Biochemist: The target is Complex I intermediate-associated protein 30 (CIA30), from unclassified Actinomycetes: MLRRYRIFFIAFALPVIAACSTDEPRVESDKSRVVADKSTVAYDFTKKATVLGWSVQNDTVMGGVSESSNTWVEKQMVFSGNLSLENNGGFVSSFGPRDEKLPSLMNGATSIRLRATGDGNTYLFQLRSDNGPNYIQRFTTTPEKDEFYVLPLSDFTAVDWRLSEIPDAPALETSNIDQMGFYLVDKQAGPFRIAISSIGVSTK

The starting minibinder is: DERAEAALKAIEALEDEFEEKVKNGELDRDVANYIEVSASFALLDFKDSKDFERRLVELLKRMKEALAAQ

This is the structural model for those sequences.
């Protein structure tokens, strides 16, 4: 019994511990302008059309009852709803379209920059590869405060389809990244709301 | 116990099928990811081995249904 289920649970257990050590970083305030950053916007949510290109997916396919939507409010994409743990659920997500321009836009990038007004929840940002693993990094938002969240590419962890860490995975290859988005997970049940102005990349 | 072992093997075979179909363009990558992420959450926080076995059997059924509905 223990041996049979261990393979499955080993795949689940690894992300929890690694994520805790990197959650408290910093909020990169702009005082690090010492480095000549070059930033490029990938998704400008001040444009409604950009918001309409994003889709939500929730835990409902397996019987969960979480709810979420993307709405365009005051020139932001507002991702909001209610995360429920009922019926073995516990996630909501919002993802952009497959975008063949992302590999060239991300060329030479060292970080993701997300401008948002959060709710205090920790969100899981995901980069998806066309031919390779997906990569995740958690970031913890400050309630009611419009900030840039800087997610270094070196802090992303390769994961399988189940969001479990892949040991000895290939390094993140920006040339393979053609989609990005984020989840709310980690049993953060209840109402949530994050208002996002932009997602971009920088060479820091 | 024997049912749980069979269900786990069948889930692993479905995961391999998902990967192959995505590679061949027969299954949308986002649909595969959605089903597998959902499956992972359905198994979290089981209470005991009976609960785990029950969840595995139900999960296998739901994964097959979700794949067929796409």

Structural biologist: All structures and binding effects here are model predictions, so experiments might show something different.

Biochemist: If the binder carries R29H+E36Q+S38I, is binding predicted to strengthen?

Structural biologist: No, it is predicted to weaken greatly. Originally, binder Arg29 pairs with target Asp178, while Glu36 rests on target Trp161 and Ser38 on target Met62 and Phe91. The variant cannot be placed reliably, leaving the cause unclear. The start remains our reference.

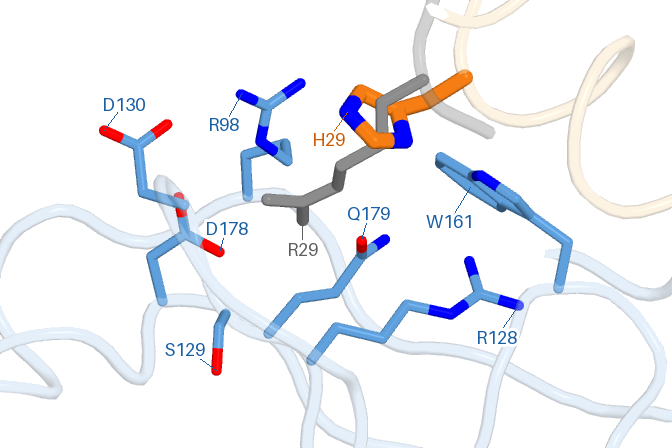
R29H overlaid on the earlier pose, with the old side chain gray, the new orange, and target residues including Arg98 and Asp178 blue. The close-ups each come from a single predicted structure, whose polar contacts are dashed; the text follows the consensus of the predictions, so the two can differ.

Biochemist: What does N33Q+S38T do to predicted affinity?

Structural biologist: It lowers it sharply. Both swaps enlarge side chains on the binder's second helix, where Asn33 meets target Arg128 and Ser38 meets target Met62. Without a dependable new pose, I cannot blame either.

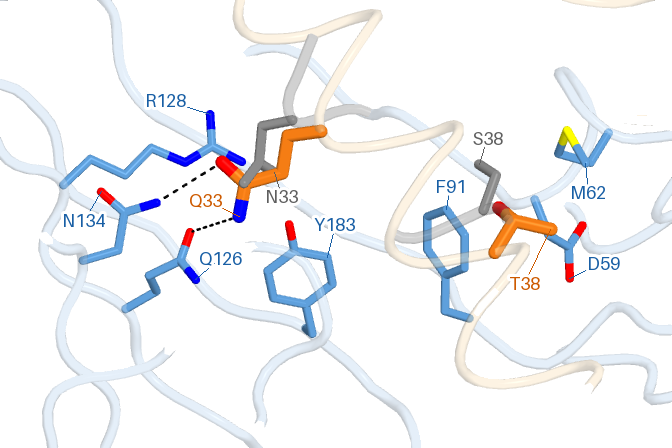
N33Q+S38T with target Met62, Phe91 and Arg128.

Biochemist: Is R29Q+N33Q+V37L expected to enhance or reduce affinity?

Structural biologist: It is expected to enhance it, and becomes the reference. In a shifted pose, binder Gln29 lies against target Trp161, giving up arginine's salt bridge but escaping the like charge of target Arg98. Binder Gln33 hydrogen-bonds to target Asn134 and Tyr183. The larger Leu37 keeps valine's contacts with target Phe91 and Tyr183 and adds Arg162 and Leu163. Any of these could help.

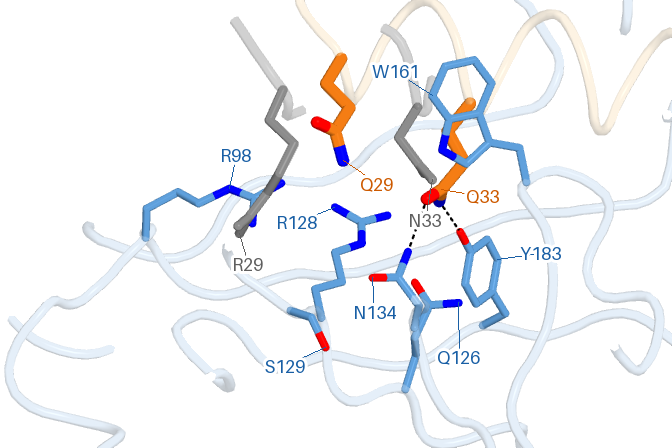
R29Q+N33Q with target Asn134, Trp161 and Tyr183.

Biochemist: Your verdict on I11K+R62K?

Structural biologist: Detrimental, as modelled. Binder Ile11 has no lasting target contact, while Arg62, on the third helix, leans on target Met62. No reliable pose emerges to explain the loss.

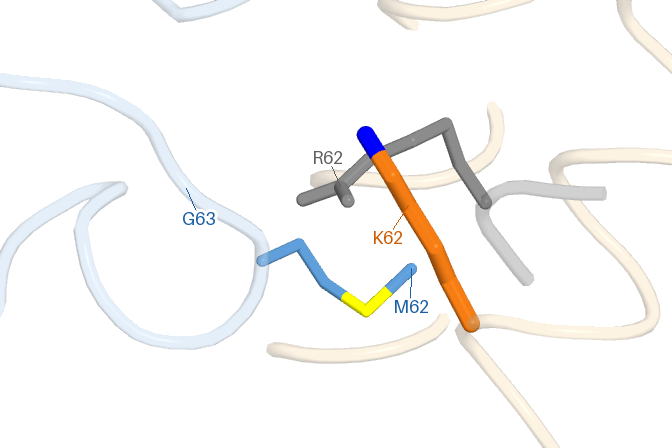
R62K with target Met62 and Gly63.

Biochemist: Does E19D+E36V make a better or worse binder?

Structural biologist: A much worse one, by prediction. Binder Glu19 only grazes the target, but Glu36 forms a salt bridge with target Arg162. Valine cannot do that, though the variant's placement is too uncertain to establish a cause.

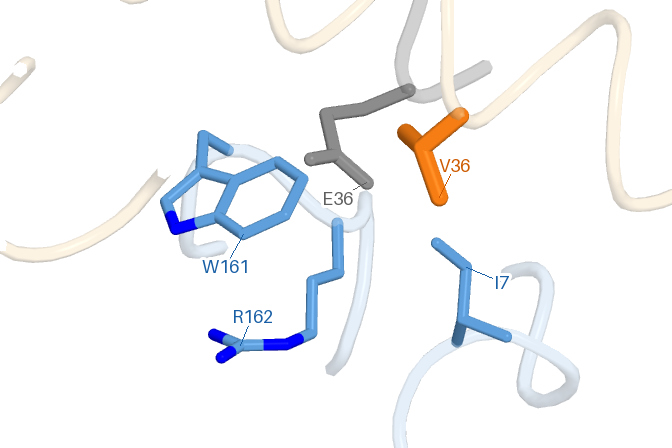
E36V with target Trp161 and Arg162.

Biochemist: Any binding penalty from F41G+L59I+R62M?

Structural biologist: Yes, a large predicted penalty. Binder Phe41 covers target Gly89, Gly90 and Phe91, while binder Leu59 and Arg62 lie by target Met62. Glycine removes the ring and may loosen the helix, but I have three swaps and no trustworthy pose.

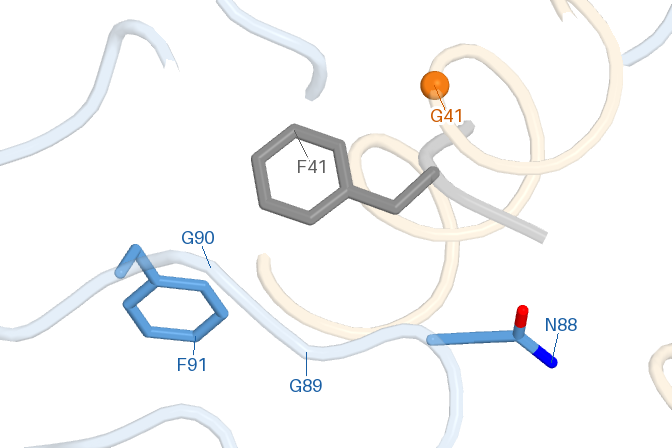
F41G overlaid on the earlier pose, with target Gly89, Gly90 and Phe91.

Biochemist: Would Q33M+E36Y+F46V strengthen binding?

Structural biologist: No, predicted binding falls steeply. Methionine cannot reproduce binder Gln33's hydrogen bonds, nor tyrosine Glu36's salt bridge; binder Phe46 has no persistent target contact. Those losses are plausible causes, but the new contacts are unresolved.

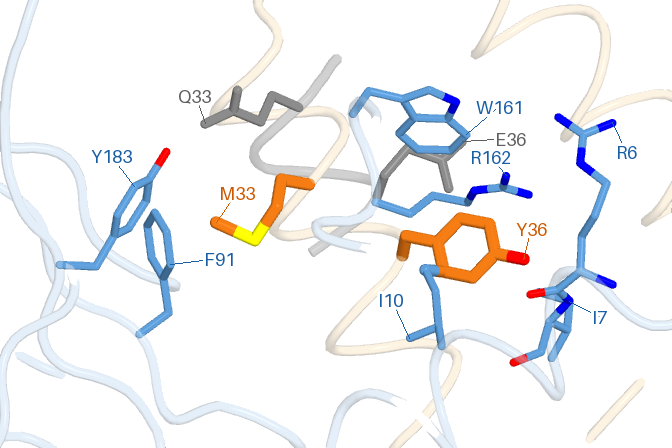
Q33M+E36Y with target Trp161, Arg162 and Tyr183.

Biochemist: How does E12K+Q33N affect affinity?

Structural biologist: It lowers predicted affinity. Binder position 12 goes from no steady contact to brushing target Phe12. Binder Asn33 still touches target Trp161 but loses the hydrogen bonds to Asn134 and Tyr183 as the pose shifts. Being one carbon shorter, it may lack the reach.

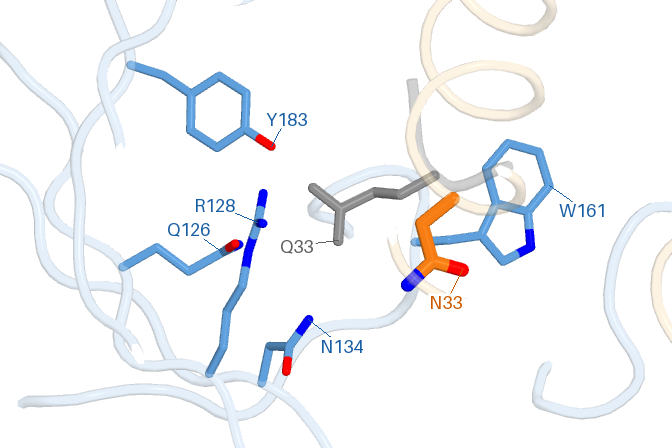
Q33N with target Asn134, Trp161 and Tyr183.

Biochemist: Should I expect Q29K+L37E to enhance or reduce affinity?

Structural biologist: Expect a reduction. The binder shifts, and its Lys29 leaves target Trp161 for a backbone bond to Asp130, near positive Arg98. Binder Glu37 gains a salt bridge to target Arg128 and a hydrogen bond to Tyr183, but loses leucine's packing. The new polar contacts may not repay the repulsion and lost hydrophobic burial.

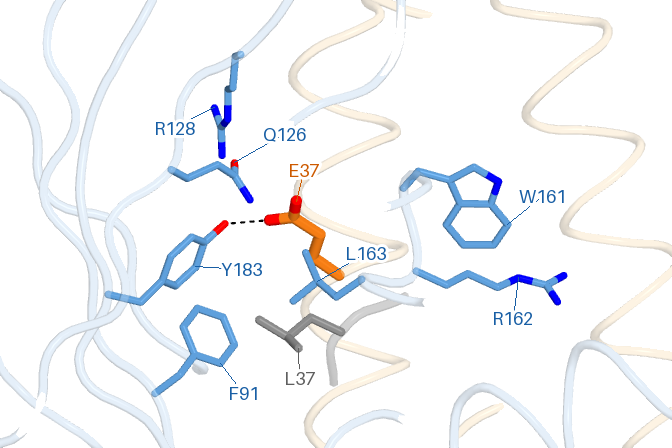
L37E with target Phe91, Arg128 and Tyr183.

Biochemist: What is the verdict on Y34N+E36V?

Structural biologist: Predicted to be beneficial, so this design becomes the reference. Binder Tyr34 lay against target Gln57, Phe91 and Tyr183; with the pose shifted, the compact Asn34 hydrogen-bonds to target Gln57 and the Asn58 backbone. Binder Val36 trades a salt bridge for packing against target Arg162, keeping Trp161. E36V also appears in an earlier losing design, so its context seems to matter.

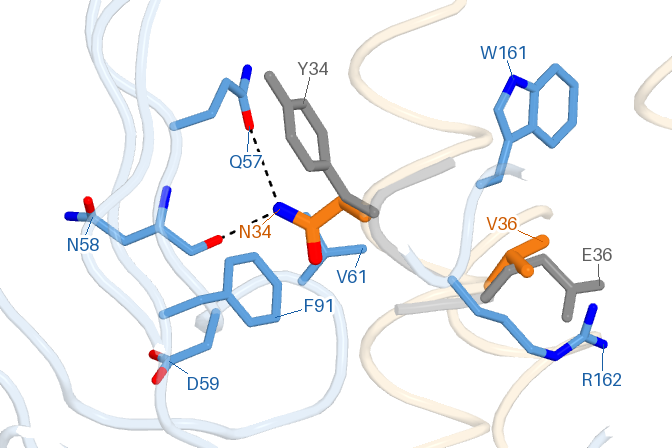
Y34N+E36V with target Gln57, Asn58, Trp161 and Arg162.

Biochemist: Is the binder better or worse with S38T+F41Y?

Structural biologist: Better, in the prediction, and both swaps carry forward. Binder Thr38 retains target Met62, Tyr41 retains target Gly89 through Phe91, and both add target Asn88. Slightly larger side chains may cover this loop more fully, its glycines leaving room for a flat ring.

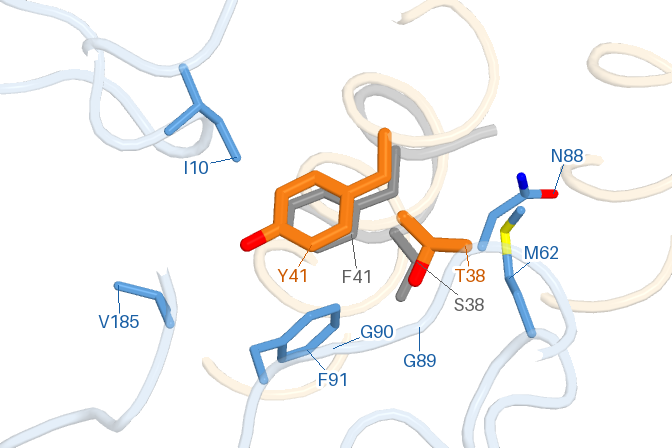
S38T+F41Y with target Met62, Asn88 and Phe91.

Biochemist: Does E19M+F52Y carry a binding penalty?

Structural biologist: None is predicted, and no bonus either, so the reference stands. Binder Met19 rests on target Trp161 as glutamate did, while position 52 loses its contact with target Tyr5. Gains and losses elsewhere may cancel.

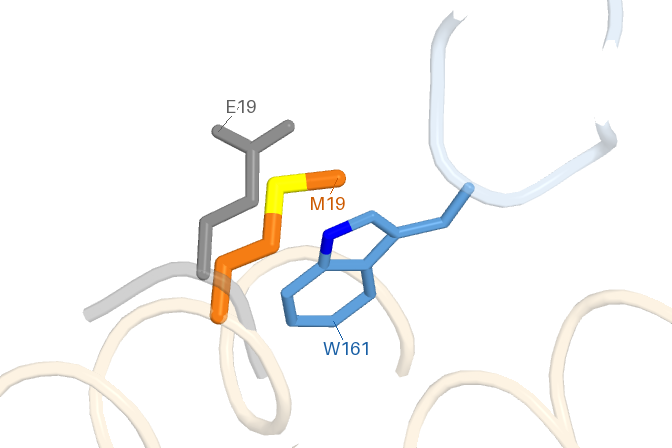
E19M with target Trp161.

Biochemist: With Q33D+D45R, would binding get stronger?

Structural biologist: No, it is computed to be far weaker. Binder Asp33 loses glutamine's hydrogen bonds to target Arg128 and Tyr183 and scarcely reaches Trp161. Binder Arg45 exchanges a salt bridge with target Lys187 for backbone bonds to Asn88 and Gly89, and the pose moves. Shortening position 33 again looks costly, though the charge reversal may contribute.

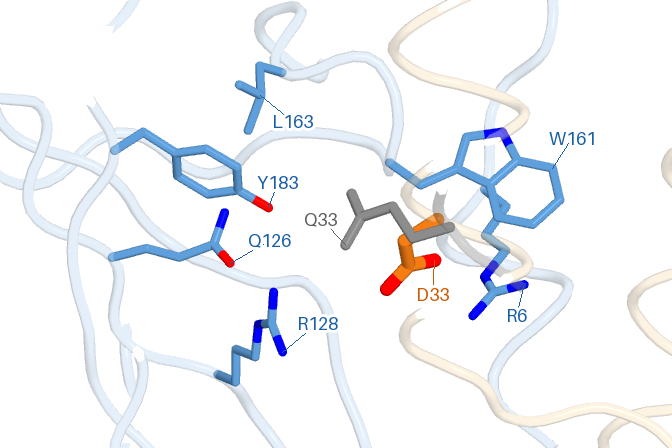
Q33D with target Arg128, Trp161 and Tyr183.

Biochemist: What happens to affinity with F18L+E19D?

Structural biologist: Predicted affinity rises, making this the reference. Both original residues, on the binder's first helix, touched target Trp161. Now Leu18 has no steady target contact, while Asp19 hydrogen-bonds to that tryptophan. A carboxylate suits the indole NH, which may explain the gain, but neither swap is isolated.

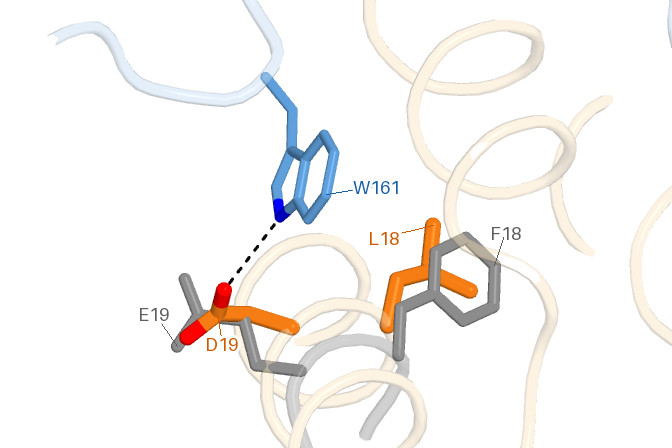
F18L+E19D with target Trp161.

Biochemist: Is Q29M+Q70W expected to be enhancing or reducing?

Structural biologist: It is expected to be neither, and is not kept. Binder Met29 preserves packing against target Arg128 and Trp161 but loses glutamine's hydrogen bonds. The binder's terminal Trp70 makes fuller contact with target Val61, perhaps compensating.

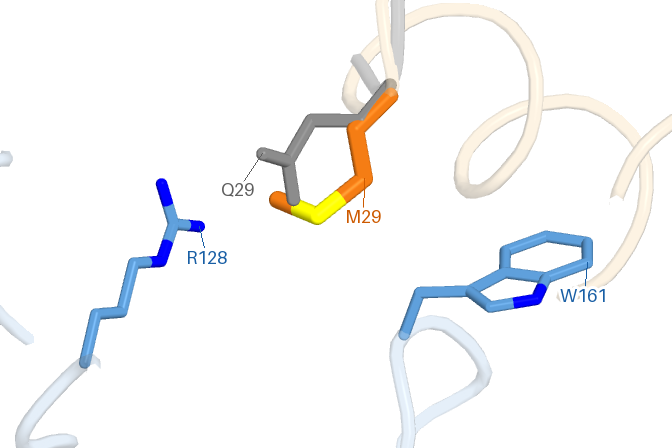
Q29M with target Arg128 and Trp161, the old binder overlaid on the new pose.

Biochemist: And the verdict on Q29R+N34K?

Structural biologist: Strongly detrimental, as modelled. Binder Arg29 gains a salt bridge to target Asp178 but sits near Arg98 and Arg128. Binder Lys34 also approaches target Arg128, and replaces asparagine's backbone bonds to target Asn58, Thr60 and Val61 with bonds to Ser93 and Tyr183. Repulsion plausibly outweighs the gains.

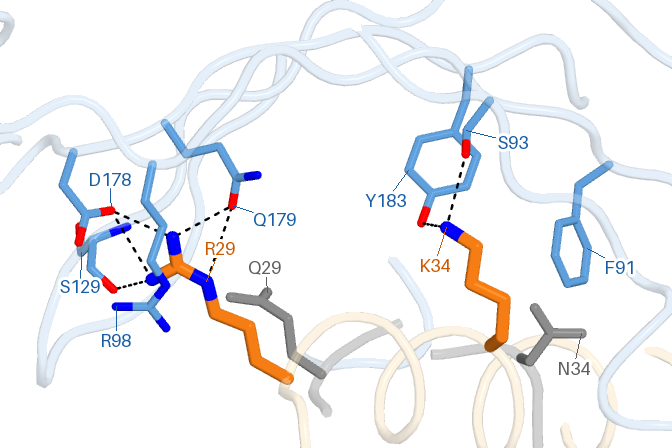
Q29R+N34K with target Ser93, Arg98, Asp178 and Tyr183.

Biochemist: Which design comes out best overall?

Structural biologist: The one carrying F18L+E19D+R29Q+N33Q+Y34N+E36V+V37L+S38T+F41Y, predicted to bind far better than the start, with a confidently modelled interface: DERAEAALKAIEALEDELDEKVKNGELDQDVAQNIVLTASYALLDFKDSKDFERRLVELLKRMKEALAAQ

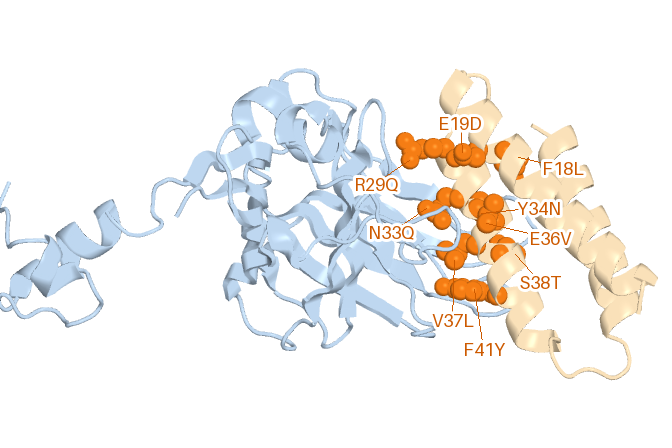
The final complex, with the target pale blue, the binder pale orange and side chains changed from the start as orange spheres.

Biochemist: So what does this target want from a binder?

Structural biologist: The predictions favor an interface carried by the binder's second helix, with neutral amides at three positions: Gln29 for target Arg128 and Asn134, Gln33 for target Trp161 and Tyr183, and Asn34 for the target backbone around Thr60. They favor hydrophobic Val36 and Leu37 against target Trp161 and Phe91 respectively, and compact Thr38 and aromatic Tyr41 by the target's Asn88 loop. Binder acids at 15, 30 and 45 pair with target Arg162, Arg128 and Lys187, while binder Asp19 bonds to target Trp161.

They disfavor positive charge at binder positions 29 and 34, shorter side chains at 33, charge at 37 and losing the ring at 41. Because the swaps come in groups, each of these preferences remains an inference.